# Minibinder substitutions against an Oceanospirillum NUDIX protein

The site on this NUDIX domain-containing protein from Oceanospirillum mixes leucines and a tyrosine with acidic and basic side chains. A binder must cover the nonpolar surface while leaving the charges paired or solvated. The structures and binding effects described here are all computed predictions, and none is measured.

Target sequence: MSRERIAALPVRKRKNRADEICLVTSRQHGYWMIPMGKKERKLSKADVARLEAYEEAGVLGTLSRRKCFAVNTCSGKKGKKRSVIIYPMKVRNILKRWPEKRERKRCWIPVKKLKKYLADKTLAKAISKQLI

Starting minibinder, 82 residues: SEAELNAKVEGFLKKFAQAVKDDNVKDARKYQDEALKTFKKNPDYFVEQLSLYSDQALSAPNTDFLEIWAQGLSKYKDLARQ

Modelled complex:
Amino acid sequence: MSRERIAALPVRKRKNRADEICLVTSRQHGYWMIPMGKKERKLSKADVARLEAYEEAGVLGTLSRRKCFAVNTCSGKKGKKRSVIIYPMKVRNILKRWPEKRERKRCWIPVKKLKKYLADKTLAKAISKQLI
Amino acid sequence: SEAELNAKVEGFLKKFAQAVKDDNVKDARKYQDEALKTFKKNPDYFVEQLSLYSDQALSAPNTDFLEIWAQGLSKYKDLARQ
Repeated sequence: MSRERIAALPVRKRKNRADEICLVTSRQHGYWMIPMGKKERKLSKADVARLEAYEEAGVLGTLSRRKCFAVNTCSGKKGKKRSVIIYPMKVRNILKRWPEKRERKRCWIPVKKLKKYLADKTLAKAISKQLI
Repeated sequence: SEAELNAKVEGFLKKFAQAVKDDNVKDARKYQDEALKTFKKNPDYFVEQLSLYSDQALSAPNTDFLEIWAQGLSKYKDLARQ
């Protein structure tokens, strides 16, 4: 499916506080998104998710090929439909230097603030429902 | 030849896997870098061989091995685009 995107959803545990999600800014317009990219011919979808988290967010973690969910959403202002396959990731390390550090900002927000921060509101709703 | 290059890549990645088992970060980085230098004509073979050892890198307590593994995938992606 040429409109499929593969995403990592990095979750970190906080002592005595709500779990937090890693977001990054898009390159062009600076809106908040989760790490994601296109499928790659020789890589599993889980590996694409791991790679995008590393390249875009500087996050290393664990995820399961079988613990993923799909969200049908509209990309951009043109209303193009796409499917985003999302792999929740347990964060194991947060790097100080990573490939796209100079191109993207990174932040950590509690799950309840996803709808406020994430540009794609359909995506935010679906993620919030899955993580409850 | 392709067969000789593939054998070198396989040998380096076996040493990479042993370095992960031995918790030797420096050697793991060295042997993956050697495999990357050797395989530039056949990046698909490199990623196939690296995938054989992904479970070891992913499950290792030291996340340095996971970072090295991710760096290898990132470099494969760059080479495959050529």

Each candidate is built on the running best and compared with it.

## S51N

Binder Ser51, in helix 3, has no stable target contact. Asparagine is predicted to be beneficial, and this candidate becomes the running best. The amide only brushes target Lys42 and Asp47, too little to explain the gain.

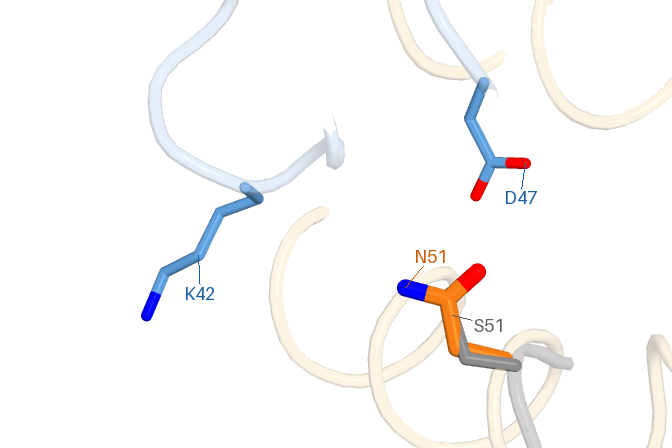
S51N near target Lys42 and Asp47, with the old side chain gray, the new one orange and target residues blue. Each close-up shows one of several predicted models, with close polar atoms joined by dashes; the discussion ignores those that don't recur across predictions.

## L66A

In helix 4, binder Leu66 rests against target Leu60 and Gly61. Trimming it to alanine is predicted to be deleterious, so leucine stays. The methyl group hardly reaches target Leu60, suggesting a loss of useful nonpolar burial.

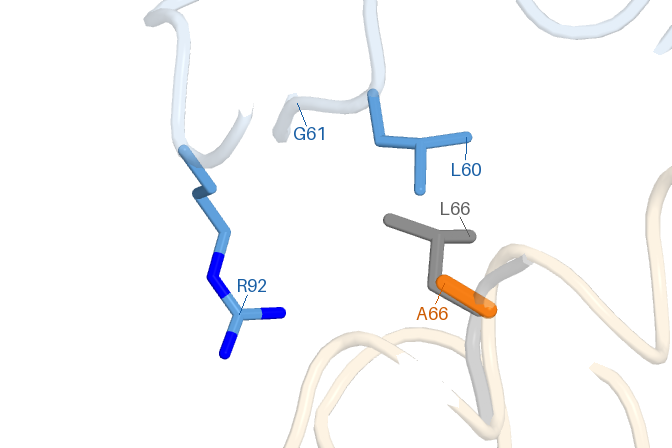
L66A with target Leu60, Gly61 and Arg92.

## L58E and L73M

Binder Leu58, in helix 3, lies against target Arg50 and hydrogen-bonds through its backbone to target Arg92. Binder Leu73, in helix 4, contacts target Asp47 and Leu51. The pair is predicted to be deleterious and is dropped.

Glutamate keeps the backbone bond and, on the target, forms a salt bridge with Arg50, touches Thr62 and hydrogen-bonds to the Leu63 backbone. Methionine meets target Leu43 and Leu51. Binder Leu66 and Tyr76 lose target Gly61 and Lys42, respectively. The added polar contacts may not repay their desolvation cost, but neither substitution can be blamed alone.

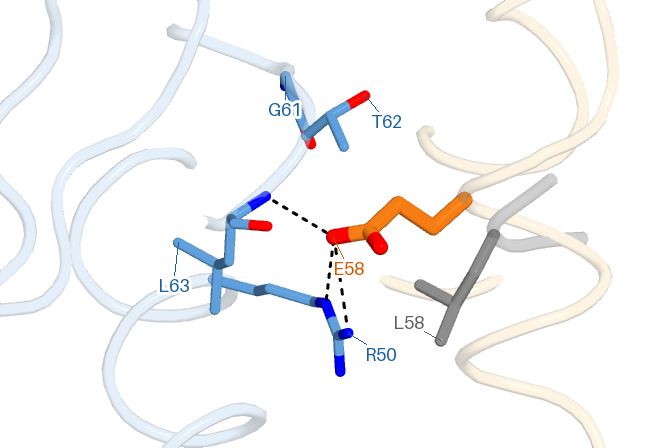
L58E with target Arg50, Gly61, Thr62 and Leu63.

## A60F

Binder Ala60 sits in a loop, its backbone hydrogen-bonded to target Arg92. Phenylalanine is predicted to be strongly deleterious and is rejected. That bond survives, but binder Leu58 loses its own to Arg92, and binder Trp69 leaves target Asp47 and Arg50. The bulky ring probably disturbs the surrounding geometry.

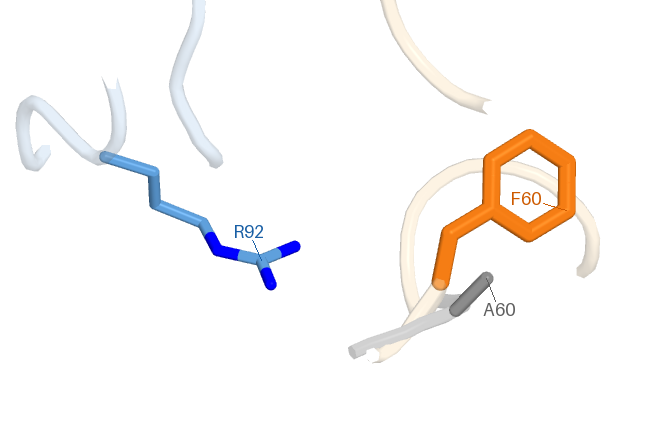
A60F with target Arg92.

## L66S

Serine replaces binder Leu66, the side chain covering target Leu60 and Gly61. The change is predicted to be strongly deleterious and is discarded. Serine merely grazes target Leu60 and Asn93, and binder helix 3 loses salt bridges to target Arg41 and Lys42. A small hydroxyl group likely suits this nonpolar patch poorly.

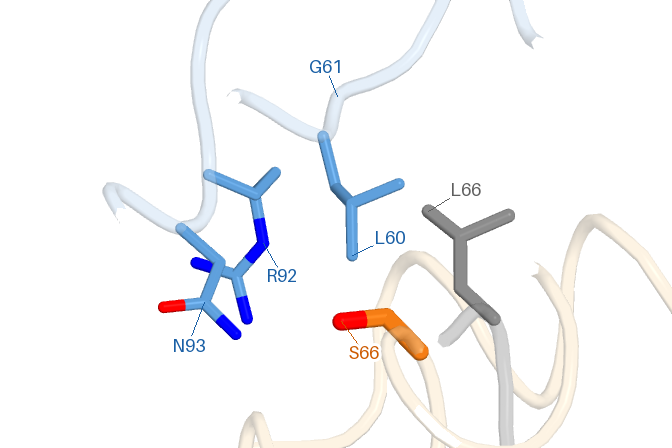
L66S with target Leu60, Gly61, Arg92 and Asn93.

## T63D

Binder Thr63, in helix 4, nestles against target Arg92 and Asn93, hydrogen-bonding to the latter. Aspartate is predicted to be deleterious, so threonine remains. The carboxylate touches both residues but trades the hydrogen bond for a salt bridge with target Arg92, apparently a poor exchange.

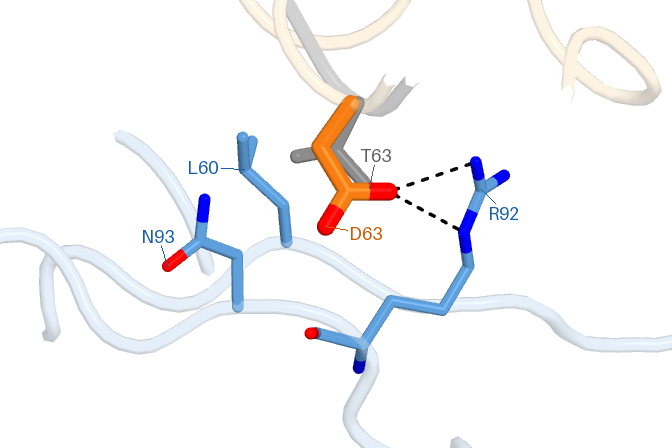
T63D with target Leu60, Arg92 and Asn93.

## E48Q and L73F

Binder Glu48, in helix 3, forms a salt bridge with target Lys42, while binder Leu73 touches target Asp47 and Leu51. Together the substitutions are predicted to be deleterious, and neither is kept. Glutamine has no lasting contact, phenylalanine meets target Leu43 and Leu51, and binder Asp44 loses its salt bridge to target Arg41. Lost charge pairing is a plausible cause, though the ring may contribute.

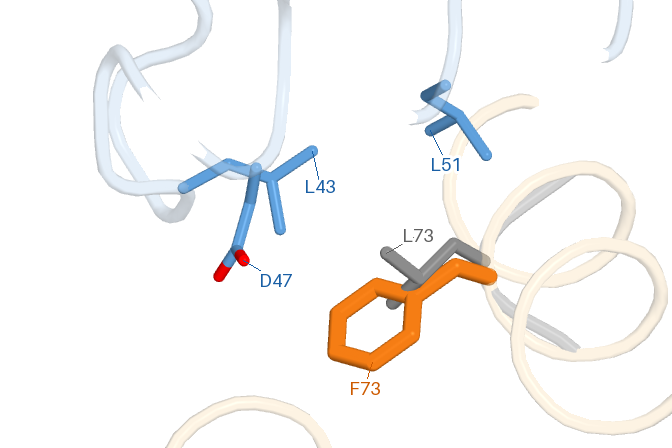
L73F with target Leu43, Asp47 and Leu51.

## E67V

Binder Glu67 extends from helix 4 across target Leu60 and Leu95. Valine is predicted to be deleterious and is set aside. It retains only target Leu60, suggesting that reach matters more here than hydrophobicity.

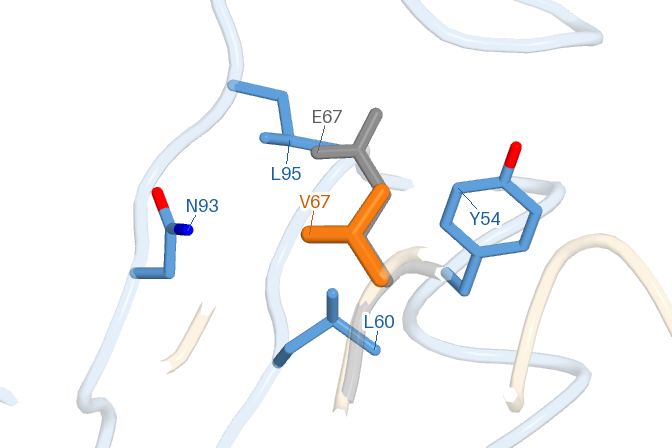
E67V with target Tyr54, Leu60, Asn93 and Leu95.

## L73E

This candidate puts glutamate where binder Leu73 meets target Asp47 and Leu51. The effect is predicted to be neutral, leaving the running best unchanged. Glutamate contacts target Leu43 and Leu51, with its charge near the similarly negative Asp47, and binder Trp69 loses target Asp47 and Arg50. The contacts do not explain why these apparent liabilities are tolerated.

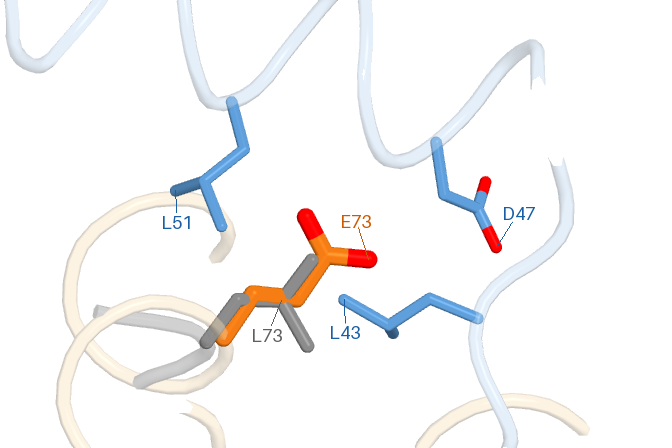
L73E with target Leu43, Asp47 and Leu51.

## P61R

The backbone of binder loop residue Pro61 hydrogen-bonds to target Arg92. Arginine is predicted to be neutral and is not adopted. The same bond persists, presumably because it does not depend on the proline ring.

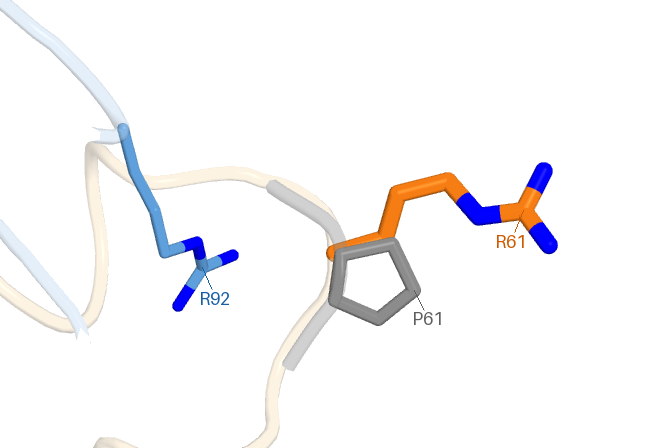
P61R with target Arg92.

## Y76E

Binder Tyr76, in helix 4, leans on target loop residues Lys42 and Leu43. Replacement by glutamate is predicted to be deleterious, and tyrosine stays. Glutamate finds no stable partner, and binder Lys77 loses target Glu40. The broad ring likely covers nonpolar atoms that a carboxylate cannot.

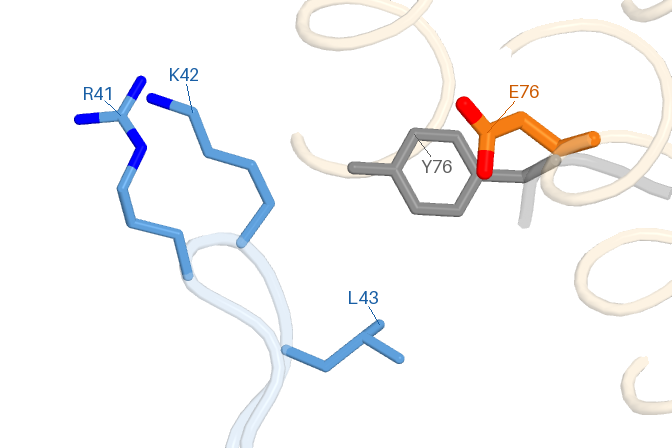
Y76E with target Arg41, Lys42 and Leu43.

## L66V

Valine takes the place of binder Leu66, opposite target Leu60 and Gly61. This substitution is predicted to be strongly deleterious and is dropped. Valine keeps target Leu60 but misses Gly61. Since the smaller alanine costs less, size alone is insufficient as an explanation; valine's branching near the backbone may also suit the helix poorly.

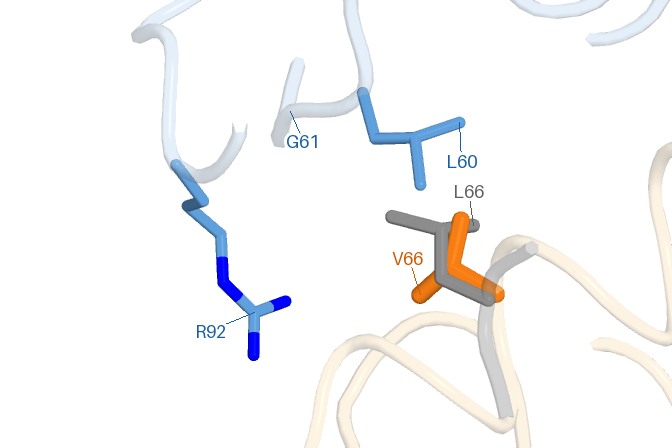
L66V with target Leu60, Gly61 and Arg92.

## L73T

Binder Leu73, beside target Asp47 and Leu51, becomes threonine. The change is predicted to be neutral, so the running best stands. Threonine touches target Leu43 and Leu51. Taken with the glutamate result, this suggests that the position does not require a large hydrophobic group.

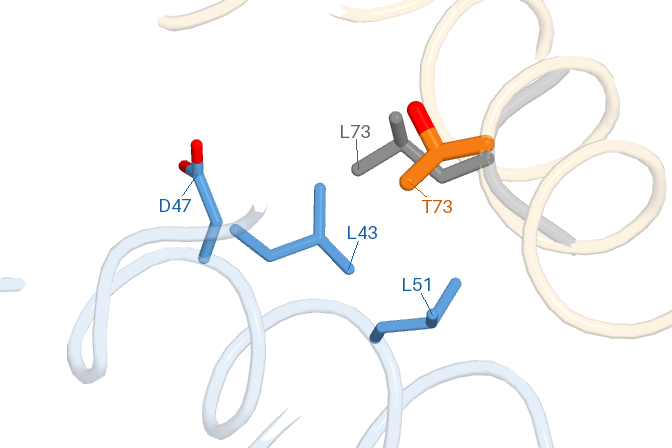
L73T with target Leu43, Asp47 and Leu51.

## T63L and Q71I

Binder Thr63 contacts target Arg92 and hydrogen-bonds to target Asn93, while binder Gln71, further along helix 4, lies on target Tyr54. The combination is predicted to be strongly deleterious and is rejected. Leucine keeps threonine's neighbors without the hydrogen bond, isoleucine scarcely reaches the tyrosine, and binder Pro61 loses its bond to target Arg92. A cost for losing the Asn93 bond would agree with T63D, but the two effects are not separated.

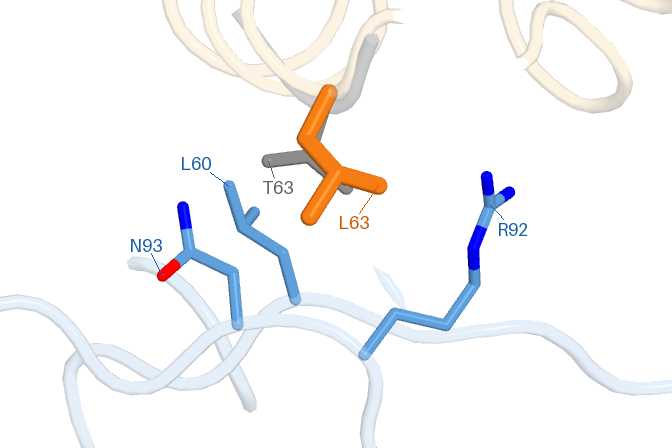
T63L with target Leu60, Arg92 and Asn93.

## A70L

Binder Ala70, in helix 4, touches target Tyr54. Leucine is predicted to be beneficial and joins S51N in the running best. It spans target Arg50, Leu51 and Tyr54, and binder Glu67 now reaches that tyrosine too. Filling space along the target helix probably outweighs the contacts that binder Leu66, Trp69 and Ser74 give up.

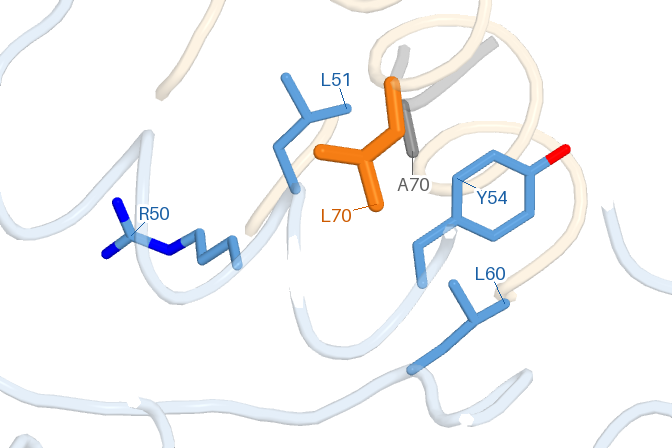
A70L with target Arg50, Leu51, Tyr54 and Leu60.

## L58Q and Y76E

Binder Leu58 engages target Arg50 and, by its backbone, Arg92; binder Tyr76 covers target Lys42 and Leu43. Changing both is predicted to be strongly deleterious, and neither change advances. Glutamine preserves leucine's contacts and adds a hydrogen bond to target Arg50, whereas glutamate again lacks a stable partner. Y76E likely contributes, given its result alone, but the share of L58Q is uncertain.

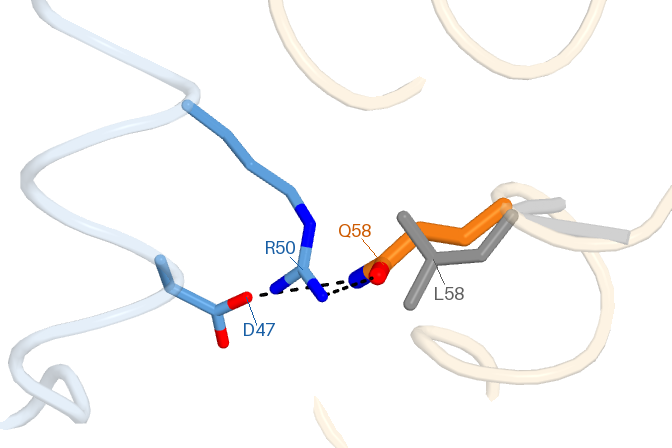
L58Q with target Asp47 and Arg50.

## Q71M

In the running best, binder Gln71 both touches and hydrogen-bonds to target Tyr54. Methionine is predicted to be neutral, so glutamine is retained. The new side chain stays against the ring without the bond, suggesting that nonpolar contact can suffice.

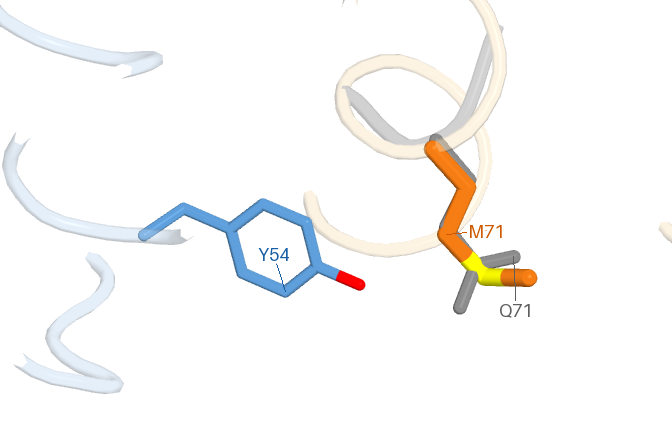
Q71M with target Tyr54.

## L36V and F39Q

Neither binder Leu36, in helix 2, nor binder Phe39, in a loop, has a persistent target contact. The pair is predicted to be beneficial and enters the running best. The replacements also lack such contacts, so the interface does not explain the gain, and neither can be credited individually.

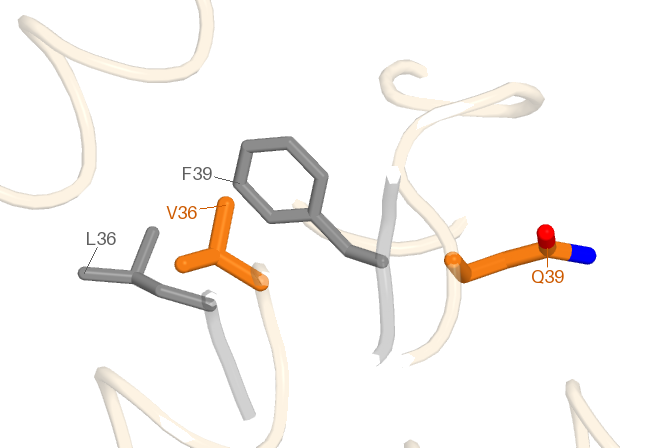
L36V and F39Q, with no target residue close enough to draw.

## The design with L36V, F39Q, S51N and A70L

The overall best carries these four substitutions. Together they are predicted to be strongly beneficial relative to the start, and the interface is modelled with confidence.

Final sequence: SEAELNAKVEGFLKKFAQAVKDDNVKDARKYQDEAVKTQKKNPDYFVEQLNLYSDQALSAPNTDFLEIWLQGLSKYKDLARQ

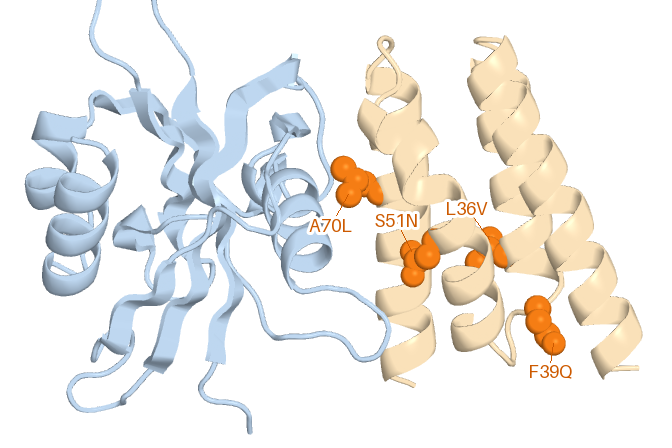
The final complex, with the target pale blue, the binder pale orange and side chains that differ from the start as orange spheres.

## What this target wants from a binder

The predictions favor an interface carried mainly by binder helix 4: Leu66 against target Leu60, Leu70 across target Arg50, Leu51 and Tyr54, and Tyr76 over target Lys42 and Leu43. They also favor threonine at binder position 63, hydrogen-bonded to target Asn93, and glutamate over the shorter valine at 67.

Around this center, binder Asp44 and Glu48 pair with target Arg41 and Lys42, and binder Lys77 with target Glu52 and Glu55. The binder backbone at 58, 60 and 61 holds target Arg92. Binder Asn51 and the Val36–Gln39 pair are favored for unclear reasons, while positions 61, 71 and 73 tolerate the single substitutions tried.

In the binder, the predictions argue against shortening Leu66, putting a bulky ring at 60, or placing a carboxylate at 63 or 76. Polar replacements for Leu58 also warrant caution, although they appear only in pairs. An added salt bridge or hydrogen bond does not by itself ensure better predicted binding.